The target is a protein-tyrosine-phosphatase from Gammaproteobacteria.

Target sequence: MSHPFDELVLEGSAALLFTPCPGTKTEALKDALLTLKQAGASAILTLMPREEMELNQVTDLPALCEELGLAWFHCPIEDDHAPRADFATAWQQQGPQIHQLLKEGKKVAIHCKGGSGRTGLVAAQILLERGIDKERVKQRIQALRPNALTLAPHQAYFQSLS

Starting nanobody, numbered sequentially along the chain: QVQLVESGGGSVQAGGSLRLSCAASGSTSRIVARAWFRQAPGKGREGVAVIGLGAYYADAVKGRFTISQDNAKNTLYLQMNSLKPEDTAMYYCAADEIYIKGGGLFDPAFYAYWGQGTQVTVSS

All structures here are modelled, so every effect on binding is a prediction rather than a measurement.

The first design makes the replacement Lys101Arg in the nanobody's CDR3. The lysine lies against target Glu7, forming a salt bridge and a backbone-to-backbone hydrogen bond with it. Computed binding goes down. Arginine keeps the backbone bond but not the salt bridge, and nanobody Val32 loses contact with target Leu10. These losses probably explain the drop, so the starting design remains the current lead.

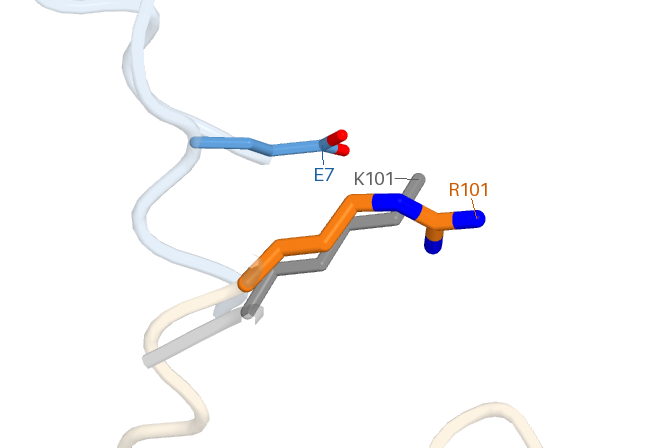
Lys101Arg beside target Glu7, with the old side chain gray, the new one orange and target residues blue. Throughout, dashed lines are the polar contacts of just the one model drawn; only those that persist from model to model count as bonds in the text.

Asp96Met changes a CDR3 aspartate that forms salt bridges with target Arg136 and Arg140. The modelled interaction gets much weaker, and the nanobody can no longer be placed reliably. Uncharged methionine presumably leaves these arginines without a key partner.

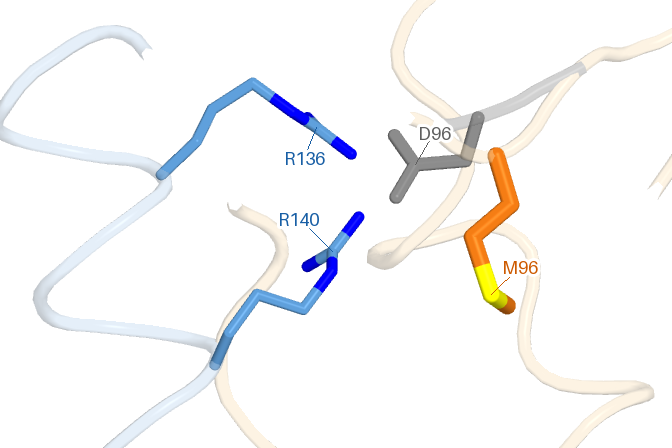
Asp96Met, laid onto the earlier design's pose, with target Arg136 and Arg140.

In CDR1, Arg30 rests against target Glu11 and hydrogen-bonds to the backbone of target Gly131. Arg30Tyr scores far below the current lead and yields no dependable binding mode. A rigid, neutral ring may be unable to reach that backbone while also complementing the glutamate.

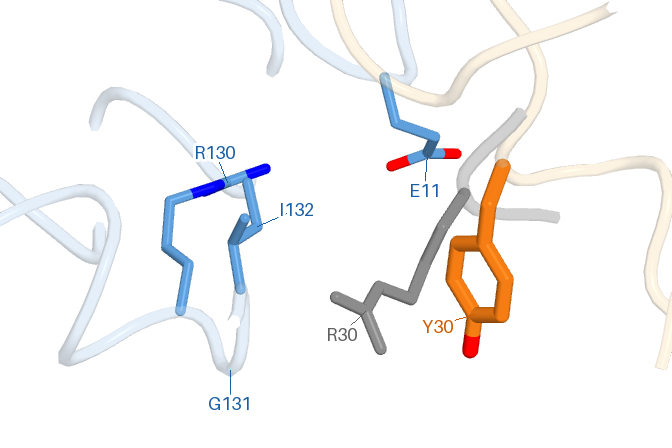
Arg30Tyr with target Glu11, Arg130, Gly131 and Ile132.

Phe110His alters a CDR3 ring that lies across target Gln139, Arg140 and Ala143, while its backbone hydrogen-bonds to Arg140. The replacement is predicted to destabilize the complex, and the pose becomes uncertain. The smaller, more polar histidine probably covers this helical surface less well.

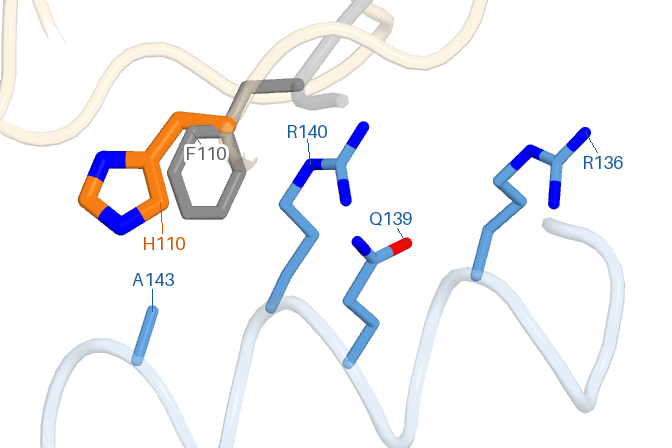
Phe110His with target Arg136, Gln139, Arg140 and Ala143.

Next door, Ala109Asn replaces a residue whose backbone hydrogen-bonds to target Gln139. Computed binding stays about level, and the lead is unchanged. The backbone bond switches to target Arg140, and nanobody Arg30 gains a salt bridge with target Glu11. Since position 109 engages through its main chain, its side chain may matter little.

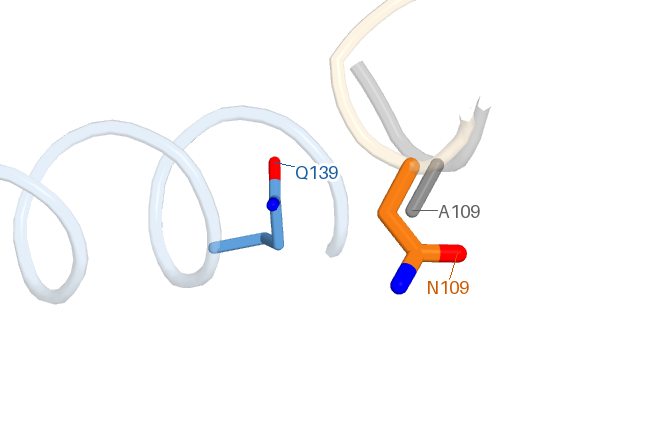
Ala109Asn beside target Gln139.

Ser29Asn changes a CDR1 serine that only grazes target Glu11. The design scores about the same as the current lead and is not carried forward. Asparagine makes equally faint contact, suggesting a position on the fringe of the interface.

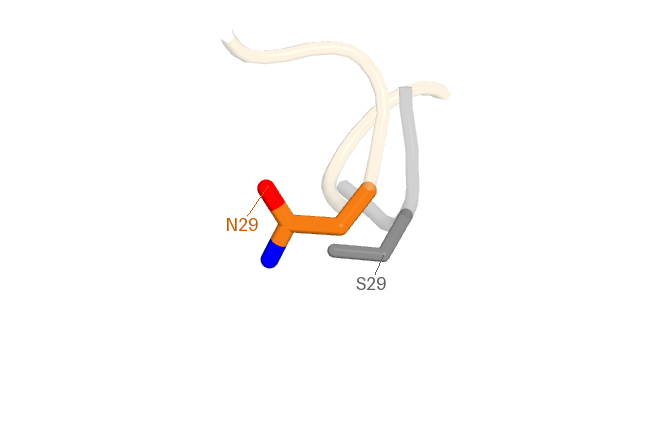
Ser29Asn, with no target residue close enough to be drawn.

Arg30His returns to the CDR1 arginine that contacts target Glu11 and the Gly131 backbone. Computed binding falls steeply, with no trustworthy placement on the target. Histidine, like tyrosine, lacks arginine's reach and dependable positive charge, and either could matter here.

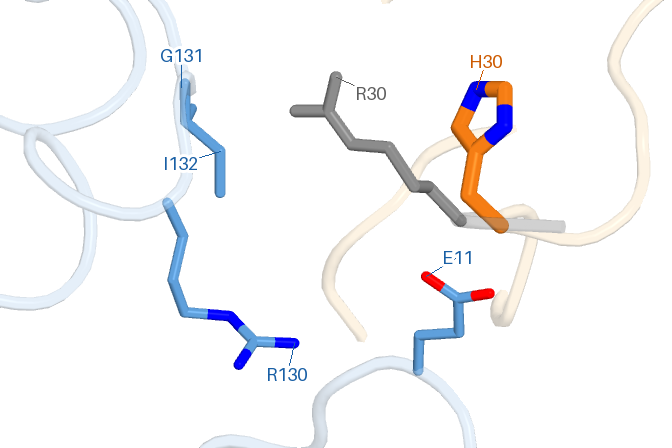
Arg30His with target Glu11, Arg130, Gly131 and Ile132.

Tyr99 in CDR3 pairs its backbone with that of Val9 on a target strand and also leans against that valine. With Tyr99Val, the modelled interaction gets weaker. The backbone bond survives, but the packing goes, probably because valine is too short. Nanobody Lys101 also comes close to the similarly charged target Lys107.

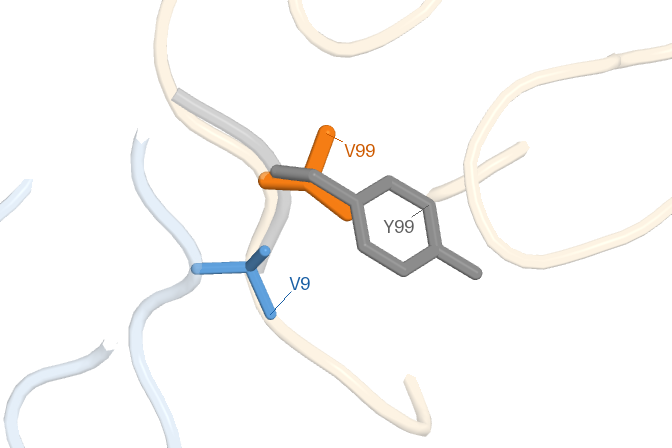
Tyr99Val beside target Val9.

Leu53Trp changes a CDR2 leucine that also sits against target Val9. It is predicted to destabilize the complex greatly, leaving the nanobody's position unresolved. The bulky indole may not fit where leucine does.

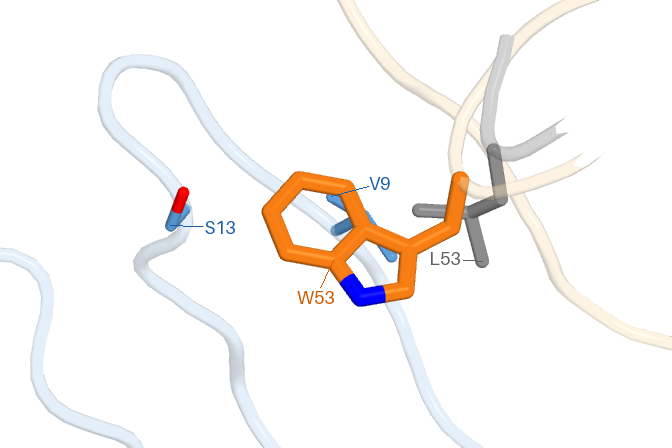
Leu53Trp with target Val9 and Ser13.

The neighboring CDR2 replacement, Gly52Ala, affects a residue with no consistent target contact. Computed binding goes up, and this design becomes the current lead. Alanine makes no steady contact either, but nanobody Glu97 gains a salt bridge with target Arg136, while nanobody Lys101 approaches target Lys107. The effect appears indirect: the added methyl may restrain the backbone or help settle the binding loops.

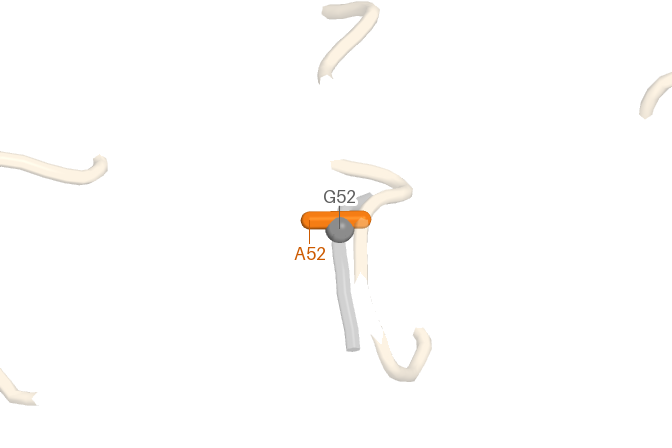
Gly52Ala, with no target residue near enough to be drawn.

Lys101Arg+Ala109Ser combines CDR3 replacements. In the current lead, Lys101 keeps its bonds to target Glu7 and sits near target Lys107, while Ala109 just brushes target Gln139 and Arg140. The modelled interaction is essentially unchanged, and neither replacement is kept. Both new residues reproduce the old contacts, and nanobody Arg30 now presses against the like-charged target Arg130. Arg101 retains the Glu7 salt bridge this time, which may explain why it is tolerated here.

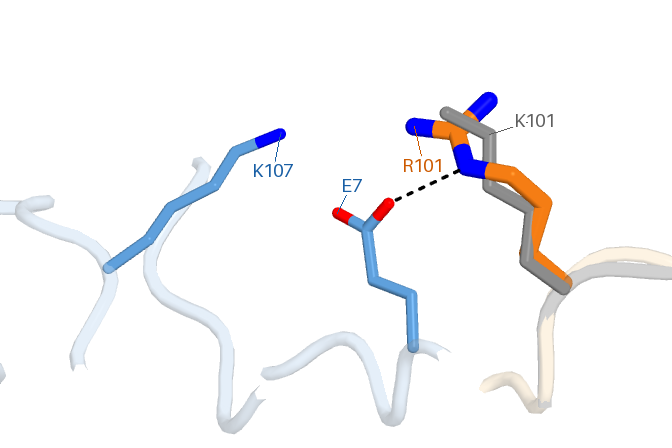
Lys101Arg with target Glu7 and Lys107.

Ile100Ala shortens a CDR3 side chain nestled against target Arg140 and Leu144. This design scores far below the current lead, and no convincing pose emerges. A lone methyl probably leaves a gap against the leucine and the nonpolar stem of the arginine.

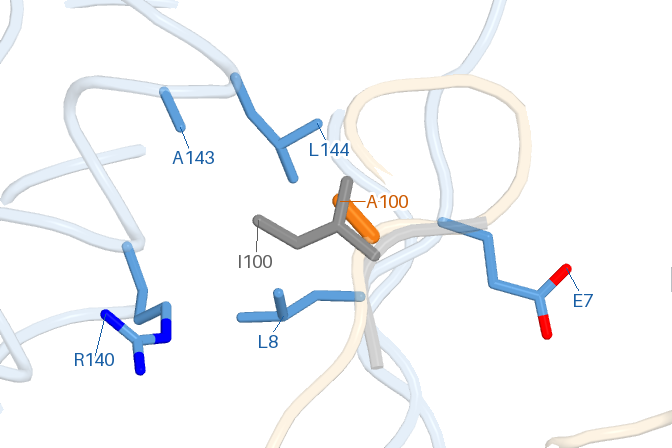
Ile100Ala with target Glu7, Leu8, Arg140, Ala143 and Leu144.

Further along CDR3, Gly103Arg replaces a glycine with no lasting target contact. The modelled interaction gets stronger, making this the current lead. The arginine forms a salt bridge with target Asp6, hydrogen-bonds to the backbone of target Ala143 and lies against target Leu144. Its length and charge likely let it extend the interface to partners that glycine cannot reach.

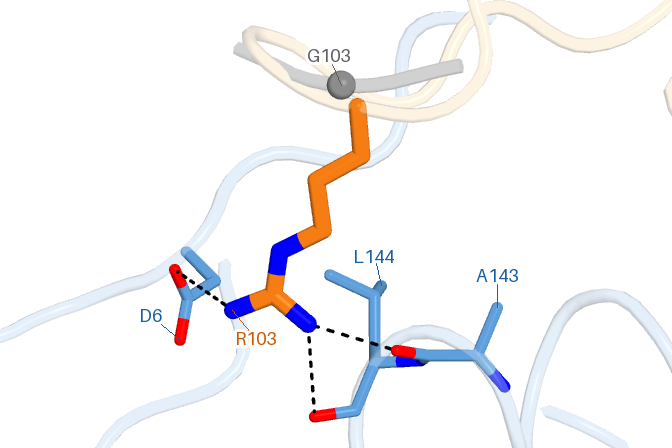
Gly103Arg with target Asp6, Ala143 and Leu144.

Ala112Glu changes a CDR3 alanine that sits against target Arg136. The replacement is predicted to destabilize the complex. Glutamate keeps the packing and adds a salt bridge to Arg136, so the contacts do not explain the loss. Possibly another acid is unwelcome where nanobody Asp96 and Glu97 already engage that arginine.

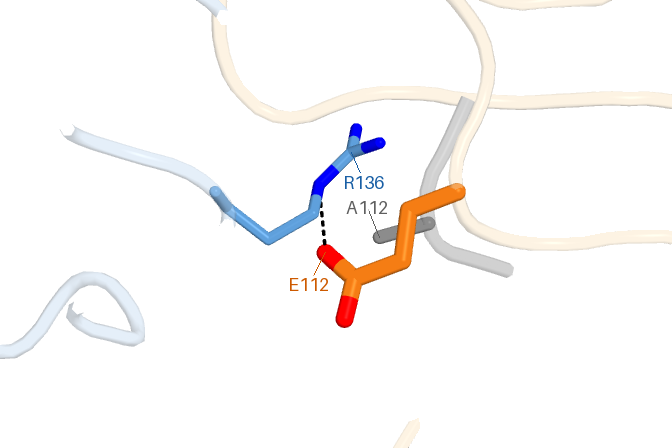
Ala112Glu beside target Arg136.

Ala52Gly+Phe110Asn restores the CDR2 glycine, at a position without steady target contact, and replaces the CDR3 ring covering target Arg140 and Ala143. Computed binding goes down sharply. Asn110 keeps the backbone bond to Arg140 and hydrogen-bonds to target Gln139, but the ring's packing is gone. Nanobody Glu97 loses its salt bridge to target Arg136, and nanobody Ile100 loses contact with Arg140. Earlier designs suggest both replacements could contribute, though their shares cannot be separated.

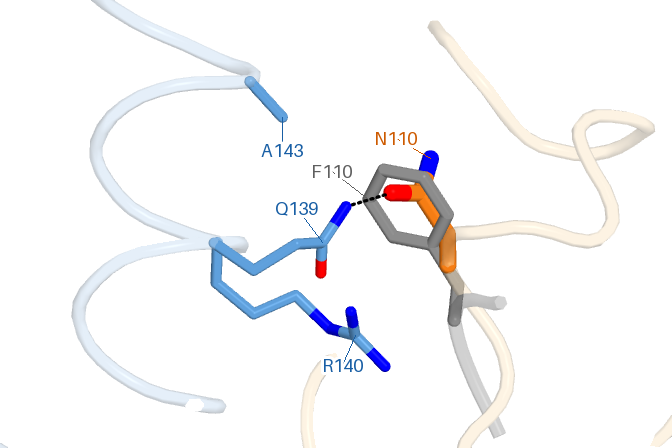
Phe110Asn with target Gln139, Arg140 and Ala143.

Ile100Val trims the CDR3 isoleucine that touches target Arg140 and Leu144. It scores level with the current lead, which stays in place. Valine preserves both contacts, and nanobody Lys101 no longer sits close to target Lys107. Unlike alanine, a branched hydrophobic side chain seems large enough for this spot.

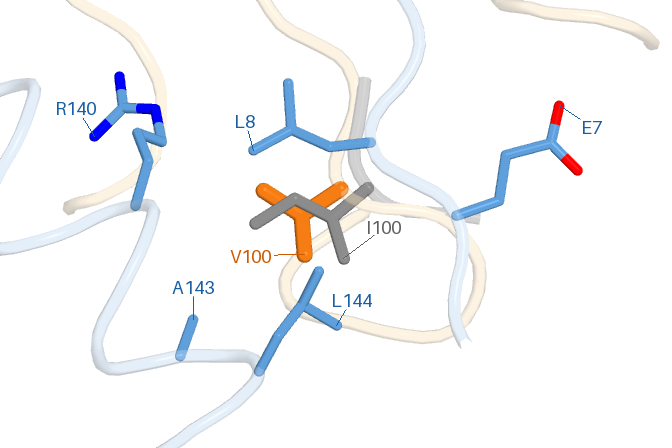
Ile100Val with target Glu7, Leu8, Arg140, Ala143 and Leu144.

Tyr56His+Ala109Thr changes a CDR2 tyrosine with no regular target contact and the CDR3 alanine, whose backbone now hydrogen-bonds to target Arg140. The pair is predicted to stabilize the complex, and the design takes over as the current lead. His56 has no steady target contact, and Thr109 only skims target Gln139 and Arg140, without the backbone bond. The contacts do not account for the gain, and neither replacement can be credited alone.

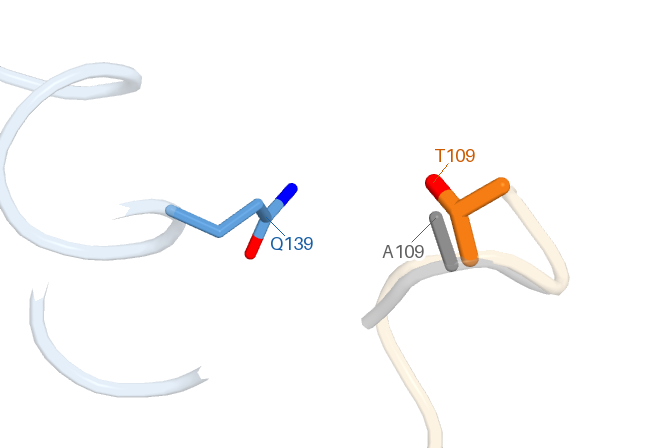
Ala109Thr beside target Gln139.

That design, carrying Gly52Ala+Tyr56His+Gly103Arg+Ala109Thr, is the best overall. Its computed binding is far above that of the start, and its interface is modelled with confidence.

Final nanobody sequence: QVQLVESGGGSVQAGGSLRLSCAASGSTSRIVARAWFRQAPGKGREGVAVIALGAHYADAVKGRFTISQDNAKNTLYLQMNSLKPEDTAMYYCAADEIYIKGRGLFDPTFYAYWGQGTQVTVSS

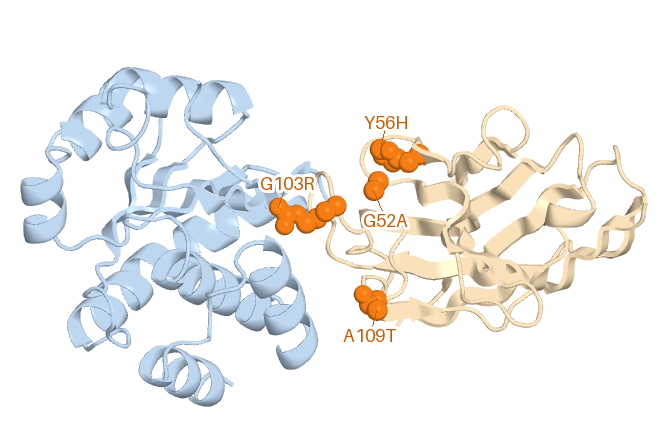
The whole final complex, with the target pale blue, the nanobody pale orange and side chains that differ from the start as orange spheres.

Against this target, the predictions favor a CDR3 that joins the strand around target Glu7 and Val9 to the helix carrying target Arg136 and Arg140. On the strand side, nanobody Tyr99 and Lys101 pair backbone to backbone, with the tyrosine covering Val9 and the lysine's charge meeting Glu7. On the helix side, acidic Asp96 engages both target arginines, and Glu97 supports it at Arg136.

Hydrophobic side chains fill in around these bonds. Nanobody Ile98 contacts target Leu8, Ile132 and Arg140, and Val32 contacts target Leu10 and Glu11, though neither was varied. The predictions favor isoleucine or valine at nanobody position 100, phenylalanine at 110, leucine at 53 and a small alanine at 112. They also favor arginine at 30, beside target Glu11, and at 103, reaching target Asp6. Alanine at 52 appears to help indirectly, while positions 29 and 109 tolerate the small polar residues tried.

The changes to avoid, on these predictions, are removing the charge at 96, putting rings at 30, enlarging 53 to tryptophan, shrinking 99 to valine or 100 to alanine, making 110 polar and adding an acid at 112. An extra salt bridge does not by itself ensure stronger computed binding.